Client: My target is the chemotaxis protein CheW, from an unclassified Armatimonadota bacterium: MTEVATTTDELQLVVFRLADEEFAVEVGQVQEIVEMLAITRLPRAPHFIKGIINLRGKILPVIDLRERLGLPEQCTEAQRIVITRLEDQSVGMIVDAVTEVLRIPQATIEPPPQMVSDVSGAYLRGIGRLDGRLLILMDLTKVLSTEDAEALVAQPGGSESSNNDGG

My starting minibinder is: SGEEIRALNKFIQEPKVLGKLAKIVLDNVDVFYERKDEVFQEAKKVVEEEKGEKLSDEQFEFLKTYVKMIYIPLKRPKDDQ

Predicted structure:
């Protein structure tokens, strides 16, 4: 039965930290990881949207993932922005550190608590076990509610009408 | 090991056990990280009582992470304040 489609038997993960917790997402959800860039605040944006960044001429919205998940604040200089795609929109997600890229067998992933697999916690995929470490696996595409995703699409990064004529 | 953890996960997913864990987390949701070690010990006691046996160190570490996964969706954004 084993198809030699090895990618279906293993997940390749980007490991990052939020507060004192290790999280992971599939590499395919990550377009790139960049150092912190200057963030321009948007006064009418929802609270979790920190603002916009200019990534090599492209304007995209940035959210604070730690704040979105209700995790305690940490002072760190290792913050990074993980760029991911929500539908047709690139979005930056601030994390406290990006530590490594690794592979785990899918068989080592334990399902999440059933109460968190409904609408309020669907973005939590389970617990990965690796070398004595436990990683909380996430689906970044589900971390925002429908309302949040709509507000995000309305940001300048989701519009070609954000003219570049002297800003 | 892996089979041991998988069996533990199935056990703690039982509604009676999961409900008790959720209550411990809810009772401490606003101070969860301040009282993290105490919450983990309460969770450990509940699972050991329901299971009728002690947890290994590996099982306890898994339970701690499991409890954190209950906490995360229960914590509300600061905007409610």
């Amino acid at each position: 039965m084993t198809e030699v489609a090895t990618t279906t038997d293993e997940l390749q993960l980007v490991v990052f930290r939020l507060a004192d917790e290790e999280f992971a997402v599939e590499v395919g959800q990550v377009q790139e990881i960049v150092e912190m860039l200057a963030i321009t605040r948007l006064p009418r944006a929802p609270h979790f949207i920190k603002g916009i960044i200019n990534l090599r001429g492209k304007i995209l919205p940035v959210i604070d993932l730690r704040e979105r998940l209700g995790l305690p604040e940490q002072c760190t200089e290792a913050q990074r922005i993980v760029i991911t795609r929500l539908e047709d929109q690139s979005v930056g997600m601030i994390v406290d550190a990006v530590t490594e890229v690794l592979r785990i067998p899918q068989a080592t992933i334990e399902p999440p608590p059933q109460m968190v697999s409904d609408v309020s916690g669907a973005y939590l995929r389970g617990i990965g076990r690796l070398d004595g470490r436990l990683l909380i696996l996430m689906d970044l595409t589900k971390v925002l509610s429908t309302e949040d995703a709509e507000a995000l699409v309305a940001q300048p990064g989701g519009s070609e009408s954000s003219n570049n004529d002297g800003g | 090991s892996g089979e041991e953890i998988r069996a533990l996960n199935k056990f703690i997913q039982e509604p009676k056990v999961l409900g008790k864990l959720a209550k411990i987390v809810l009772d401490n949701v606003d101070v969860f990280y301040e009282r993290k070690d105490e919450v983990f010990q309460e969770a450990k006691k509940v699972v050991e009582e329901e299971k009728g046996e002690k947890l290994s160190d590996e099982q306890f570490e898994f339970l701690k992470t499991y409890v954190k996964m209950i906490y995360i969706p229960l914590k509300r954004p600061k905007d409610d304040q």

How does it sit?

Consultant: Everything here, structures and outcomes alike, is computed from modeled complexes rather than measured. The binder's fourth helix lays Thr65, Met69 and Ile72 on a hydrophobic target surface that includes Phe23, Leu124, Ile127 and Ile136. Its first helix follows the target loop from Ala107 to Pro113, with binder Arg6 forming a salt bridge to target Glu110.

Client: What happens if the binder takes Asn9 to His, Phe62 to Ile and Lys68 to Arg?

Consultant: Predicted affinity is lower. His9 rests against target Glu110 and Ile127 but loses Asn9's hydrogen bond to the Pro111 backbone. Ile62 trades Glu110 and Ile127 for Leu134, while Arg68 keeps the salt bridge to target Glu21. The lost bond may matter, but no swap is isolated.

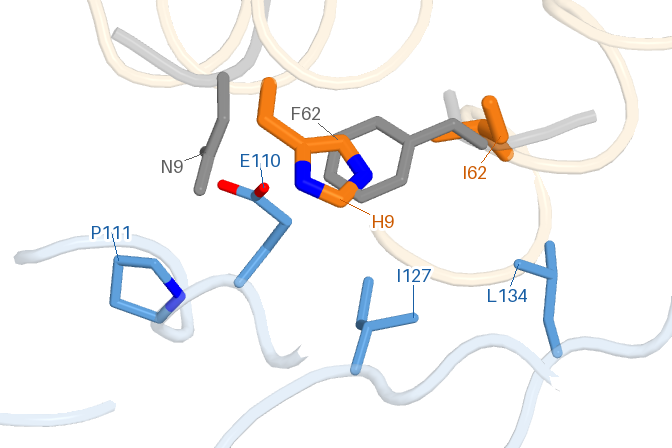
Asn9 to His and Phe62 to Ile near target Glu110, Pro111, Ile127 and Leu134, with old side chains gray, new ones orange and target residues blue. Dashes in these pictures mark polar contacts in a single prediction; the text follows the consensus of the predictions, so the two can differ.

Client: And Thr65 to Asp?

Consultant: Computed binding goes down sharply, and the binder has no reliable placement. Thr65 sits against target Ile127, Leu134 and Ile136, where burying a charge would probably be costly.

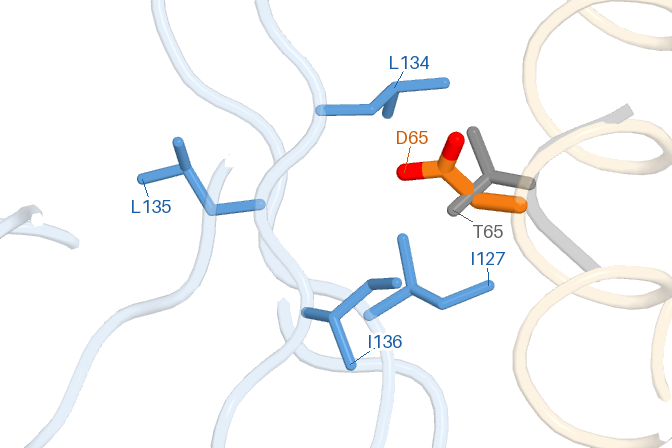
Thr65 to Asp beside target Ile127, Leu134 and Ile136.

Client: What about Phe62 to Leu?

Consultant: That is predicted to be harmless, though no improvement. Leucine keeps the contact with target Ile127 and gives up Glu110, suggesting that the ring is dispensable.

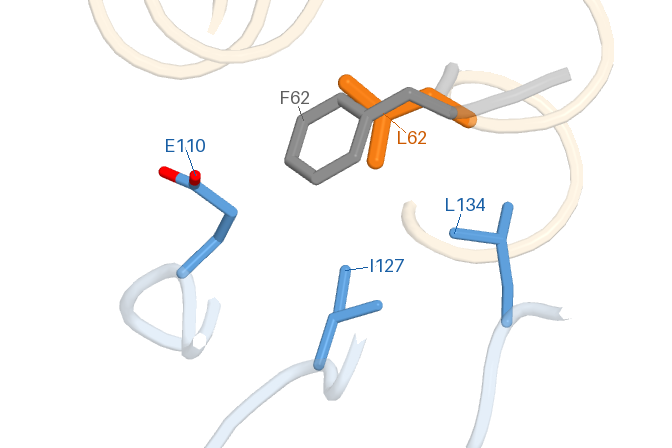
Phe62 to Leu with target Glu110, Ile127 and Leu134.

Client: Suppose we combine Ile5 to Lys, Tyr33 to Arg and Pro73 to His.

Consultant: The combination is predicted to weaken binding. Lys5 loses target Glu110 and puts a positive charge near Arg129. Arg33 keeps target Pro72 but loses Leu71, and His73 keeps Val116 while exchanging Leu124 for Val119. Repulsion and poorer hydrophobic packing could both contribute.

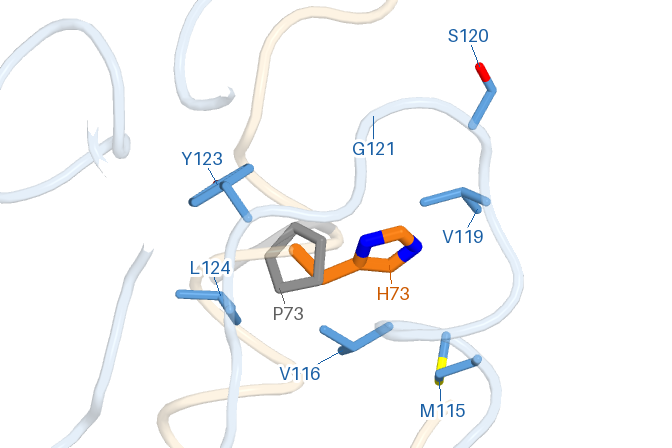
Pro73 to His near target Val116, Val119 and Leu124.

Client: How about Gln13 to Tyr, Tyr33 to Phe and Ile72 to Ala?

Consultant: Predicted affinity is far lower, with no dependable model of the complex. In the starting design, Gln13 hydrogen-bonds to the target's Pro112 backbone, Tyr33 touches its Leu71 and Pro72, and Ile72 nestles against its Phe23, Leu69 and Leu124. Tyr13 may disrupt that bond, and Ala72 may leave a hollow.

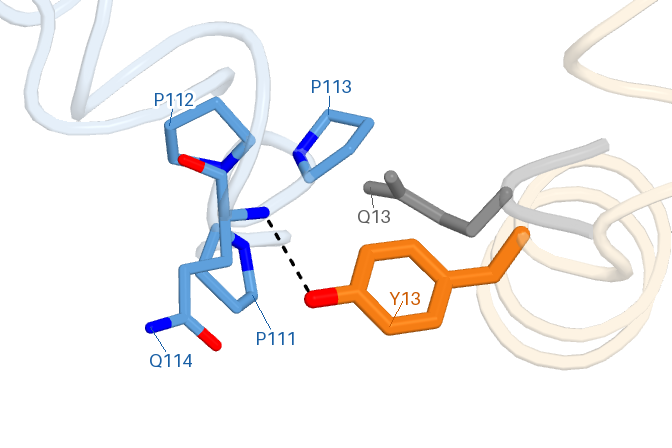
Gln13 to Tyr along target Pro111 to Gln114.

Client: What does Met69 to Trp do?

Consultant: It is predicted to be very harmful, leaving the binding position uncertain. Met69 fits among target Pro112, Pro113, Leu124, Gly126, Ile127 and Ile136. Tryptophan is hydrophobic too, but probably too bulky and rigid for a space that suits flexible methionine.

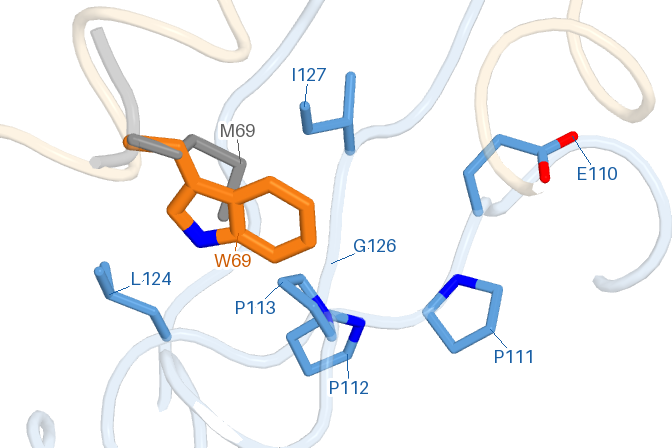
Met69 to Trp among target Pro112, Pro113, Leu124 and Ile127.

Client: And Tyr33 to Val?

Consultant: Computed binding is essentially unchanged. Valine still touches target Pro72 and lets go of Leu71, so the large ring seems to add little.

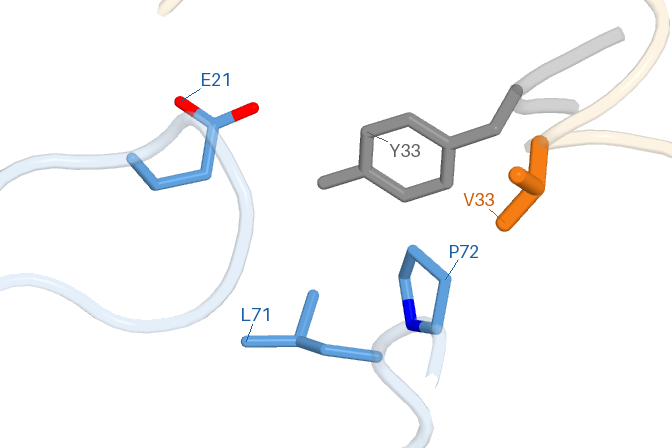
Tyr33 to Val near target Leu71 and Pro72.

Client: What about Glu38 to Lys?

Consultant: Computed binding goes up, making this the best design so far, and Lys38 carries forward. Neither side chain makes a lasting contact with the target, so contacts don't explain the gain. Reversing this third-helix charge might improve overall electrostatics, but that is conjecture.

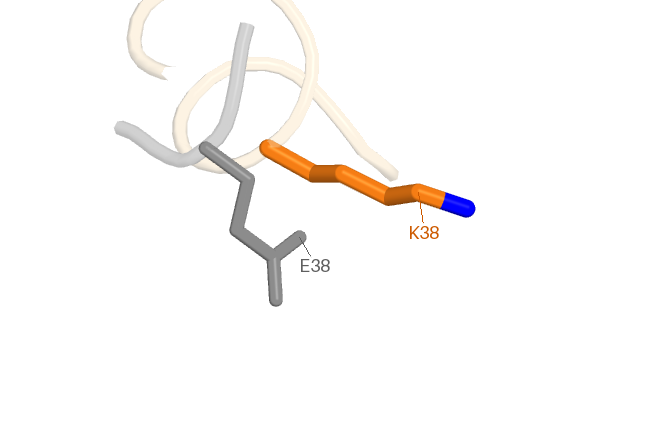
Glu38 to Lys, with no target residue close enough to draw.

Client: On that background, what about Arg6 to Lys, Phe62 to Leu and Met69 to Asn?

Consultant: Predicted affinity is much lower, and no trustworthy arrangement emerges. Leu62 was tolerated alone, which points toward the other swaps. Short, polar Asn69 seems ill suited to methionine's hydrophobic pocket. Lys6 keeps its charge but may not reproduce arginine's bonds to target Ala107 and Glu110.

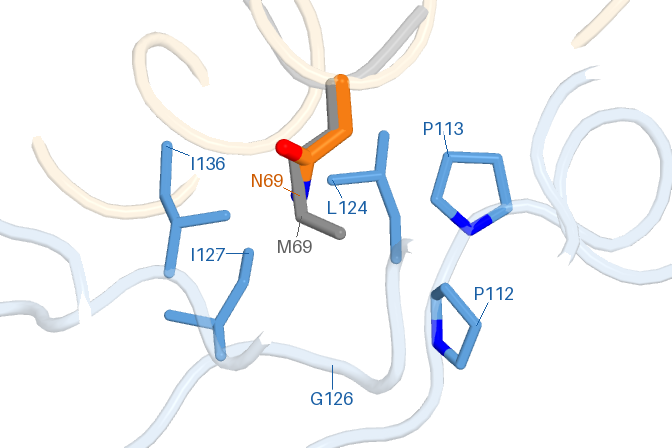
Met69 to Asn near target Pro113, Leu124 and Ile127, with the variant laid onto the earlier design's pose.

Client: And Arg6 to Leu by itself?

Consultant: It is predicted to weaken binding greatly. Leucine only grazes target Glu110, losing both that salt bridge and the hydrogen bond to the Ala107 backbone. Farther away, binder contacts with target Gln114, Met115 and Val116 also go, suggesting that arginine anchors the binder along this loop.

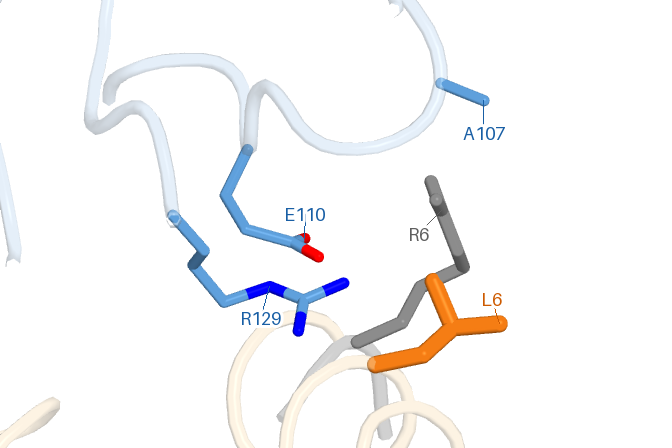
Arg6 to Leu near target Ala107, Glu110 and Arg129.

Client: How do Phe62 to Leu, Ile72 to Ala and Lys78 to Ala fare?

Consultant: Computed binding goes down steeply, without a credible docked structure. Lys78 only brushes target His47, and Leu62 was tolerated earlier. That makes Ala72 the likeliest cause, since it is too short to replace isoleucine against target Phe23, Tyr123 and Leu124. Both designs containing it fare badly, though neither isolates it.

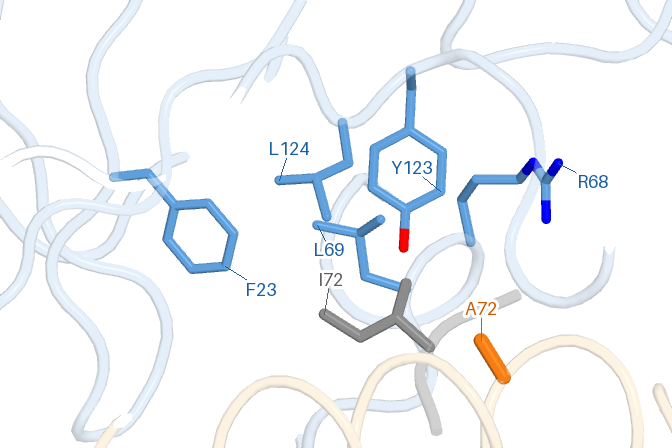
Ile72 to Ala beside target Phe23, Tyr123 and Leu124.

Client: What about Ile12 to Leu, Phe62 to Tyr and Pro73 to Tyr?

Consultant: Together they are predicted to be helpful, and all three carry forward in the best design so far. Position 12 has no persistent target contact either way, and Tyr62 keeps phenylalanine's partners. Where Pro73 touched target Val116 and Leu124, Tyr73 lies against Met115, Val116 and Gly121 and hydrogen-bonds to Asp118 and the Met115 backbone. A ring with a hydroxyl plausibly suits this partly polar loop, but the credit remains shared.

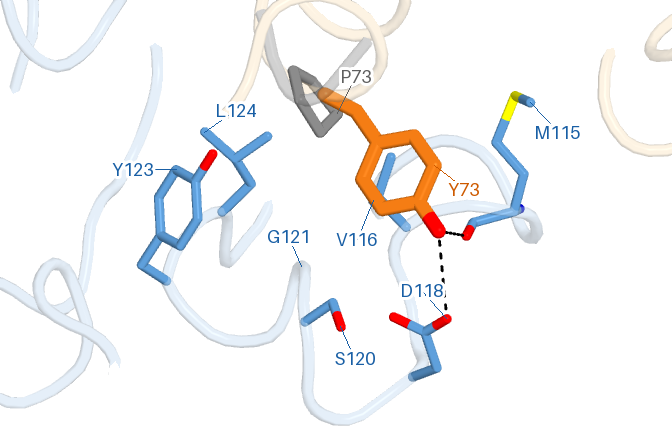
Pro73 to Tyr with target Met115, Val116, Asp118 and Gly121.

Client: From there, what about Ile5 to Glu, Ile70 to Met and Asp79 to His?

Consultant: Predicted affinity is lower. Glu5 gains a salt bridge to target Arg129, His79 replaces a like-charge approach to target Asp148 with a hydrogen bond, and Met70 keeps isoleucine's contacts with Pro113 and Met115. Binder Leu18 loses target Gln114, but these mostly attractive changes don't explain the decline.

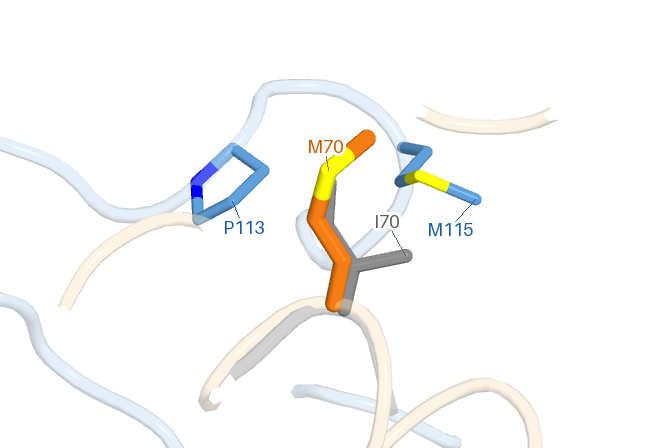
Ile70 to Met against target Pro113 and Met115.

Client: And Tyr66 to Leu, Lys75 to Met and Asp79 to Glu?

Consultant: This set is predicted to be harmful. Leu66 still meets target Pro113 and Ile127, Met75 settles closer against Gly70, and Glu79 faces acidic Glu147 instead of Asp148. Binder Gln13 and Leu18 both lose target Gln114, so the smaller Leu66 may let the fit along that loop shift.

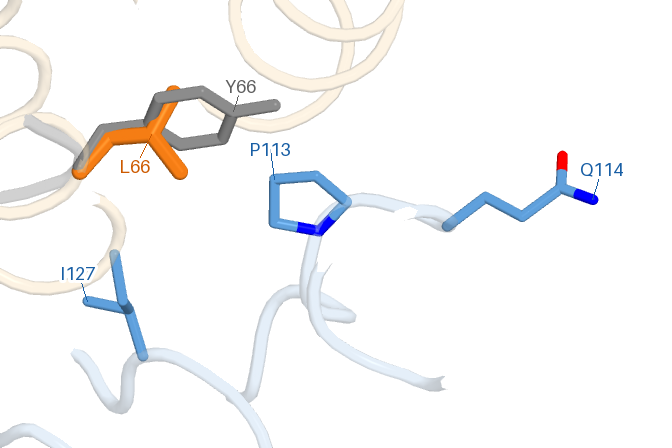
Tyr66 to Leu near target Pro113, Gln114 and Ile127.

Client: What does Pro77 to Glu do?

Consultant: It is predicted to strengthen binding, so Glu77 joins the best design so far. Proline touched target Arg68, whereas glutamate just skims Ser120. Binder Arg76 now lies against target Arg68 despite their like charges, and Tyr73 trades its earlier hydrogen bonds for one to Ser120. Removing proline may let the end of the helix settle better, an indirect benefit.

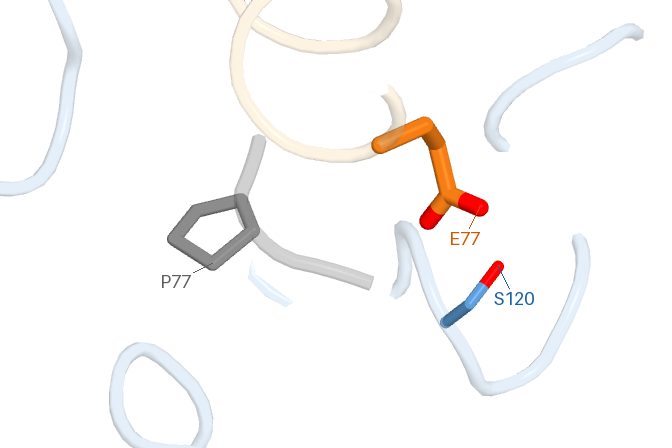
Pro77 to Glu near target Ser120, with the old binder laid onto the new pose.

Client: How about Gly2 to Asp, Gln13 to Asn and Tyr62 to Phe?

Consultant: Computed binding stays about level, so these swaps are not kept. Asp2 adds a salt bridge to target Arg129. The shorter Asn13 keeps a hydrogen bond to the Gln114 backbone but loses Pro112 and Pro113, while Phe62 retains tyrosine's partners. Gains and losses may cancel.

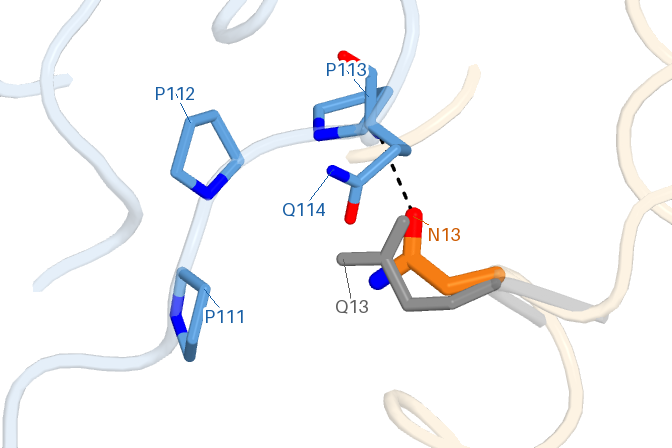
Gln13 to Asn along target Pro111 to Gln114.

Client: Which design is best overall?

Consultant: The one carrying Ile12 to Leu, Glu38 to Lys, Phe62 to Tyr, Pro73 to Tyr and Pro77 to Glu. Its predicted affinity is far higher than the start's, and its interface is modeled with confidence.

Its sequence is: SGEEIRALNKFLQEPKVLGKLAKIVLDNVDVFYERKDKVFQEAKKVVEEEKGEKLSDEQFEYLKTYVKMIYIYLKREKDDQ

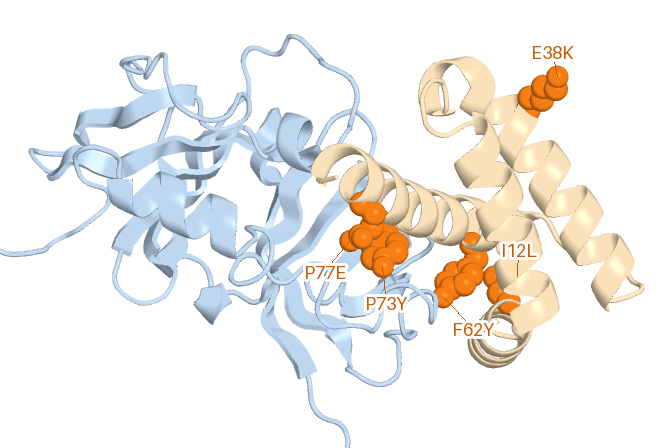
The final complex, with the target pale blue, the binder pale orange and side chains that differ from the start as orange spheres.

Client: So what does this target want from a binder?

Consultant: The predictions favor a snug, uncharged core on the fourth helix: Thr65 against target Ile127, Leu134 and Ile136, flexible Met69 beside Pro113 and Leu124, and probably a hydrophobe as large as Ile72 against Phe23. They also favor Arg6 pairing with target Glu110, with binder Asn9 and Gln13 bonding to the loop backbone nearby.

At the edges, they favor Lys38, Glu77 in place of proline and, less certainly, Tyr73 against the loop around target Val116. Binder positions 33 and 62 tolerate smaller hydrophobes, valine and leucine respectively.

They argue against Asp at 65, Trp at 69 and Leu at 6, and probably against Asn at 69 and Ala at 72. Designs adding a salt bridge to target Arg129 show no predicted gain, so an extra contact is not enough to judge a swap by.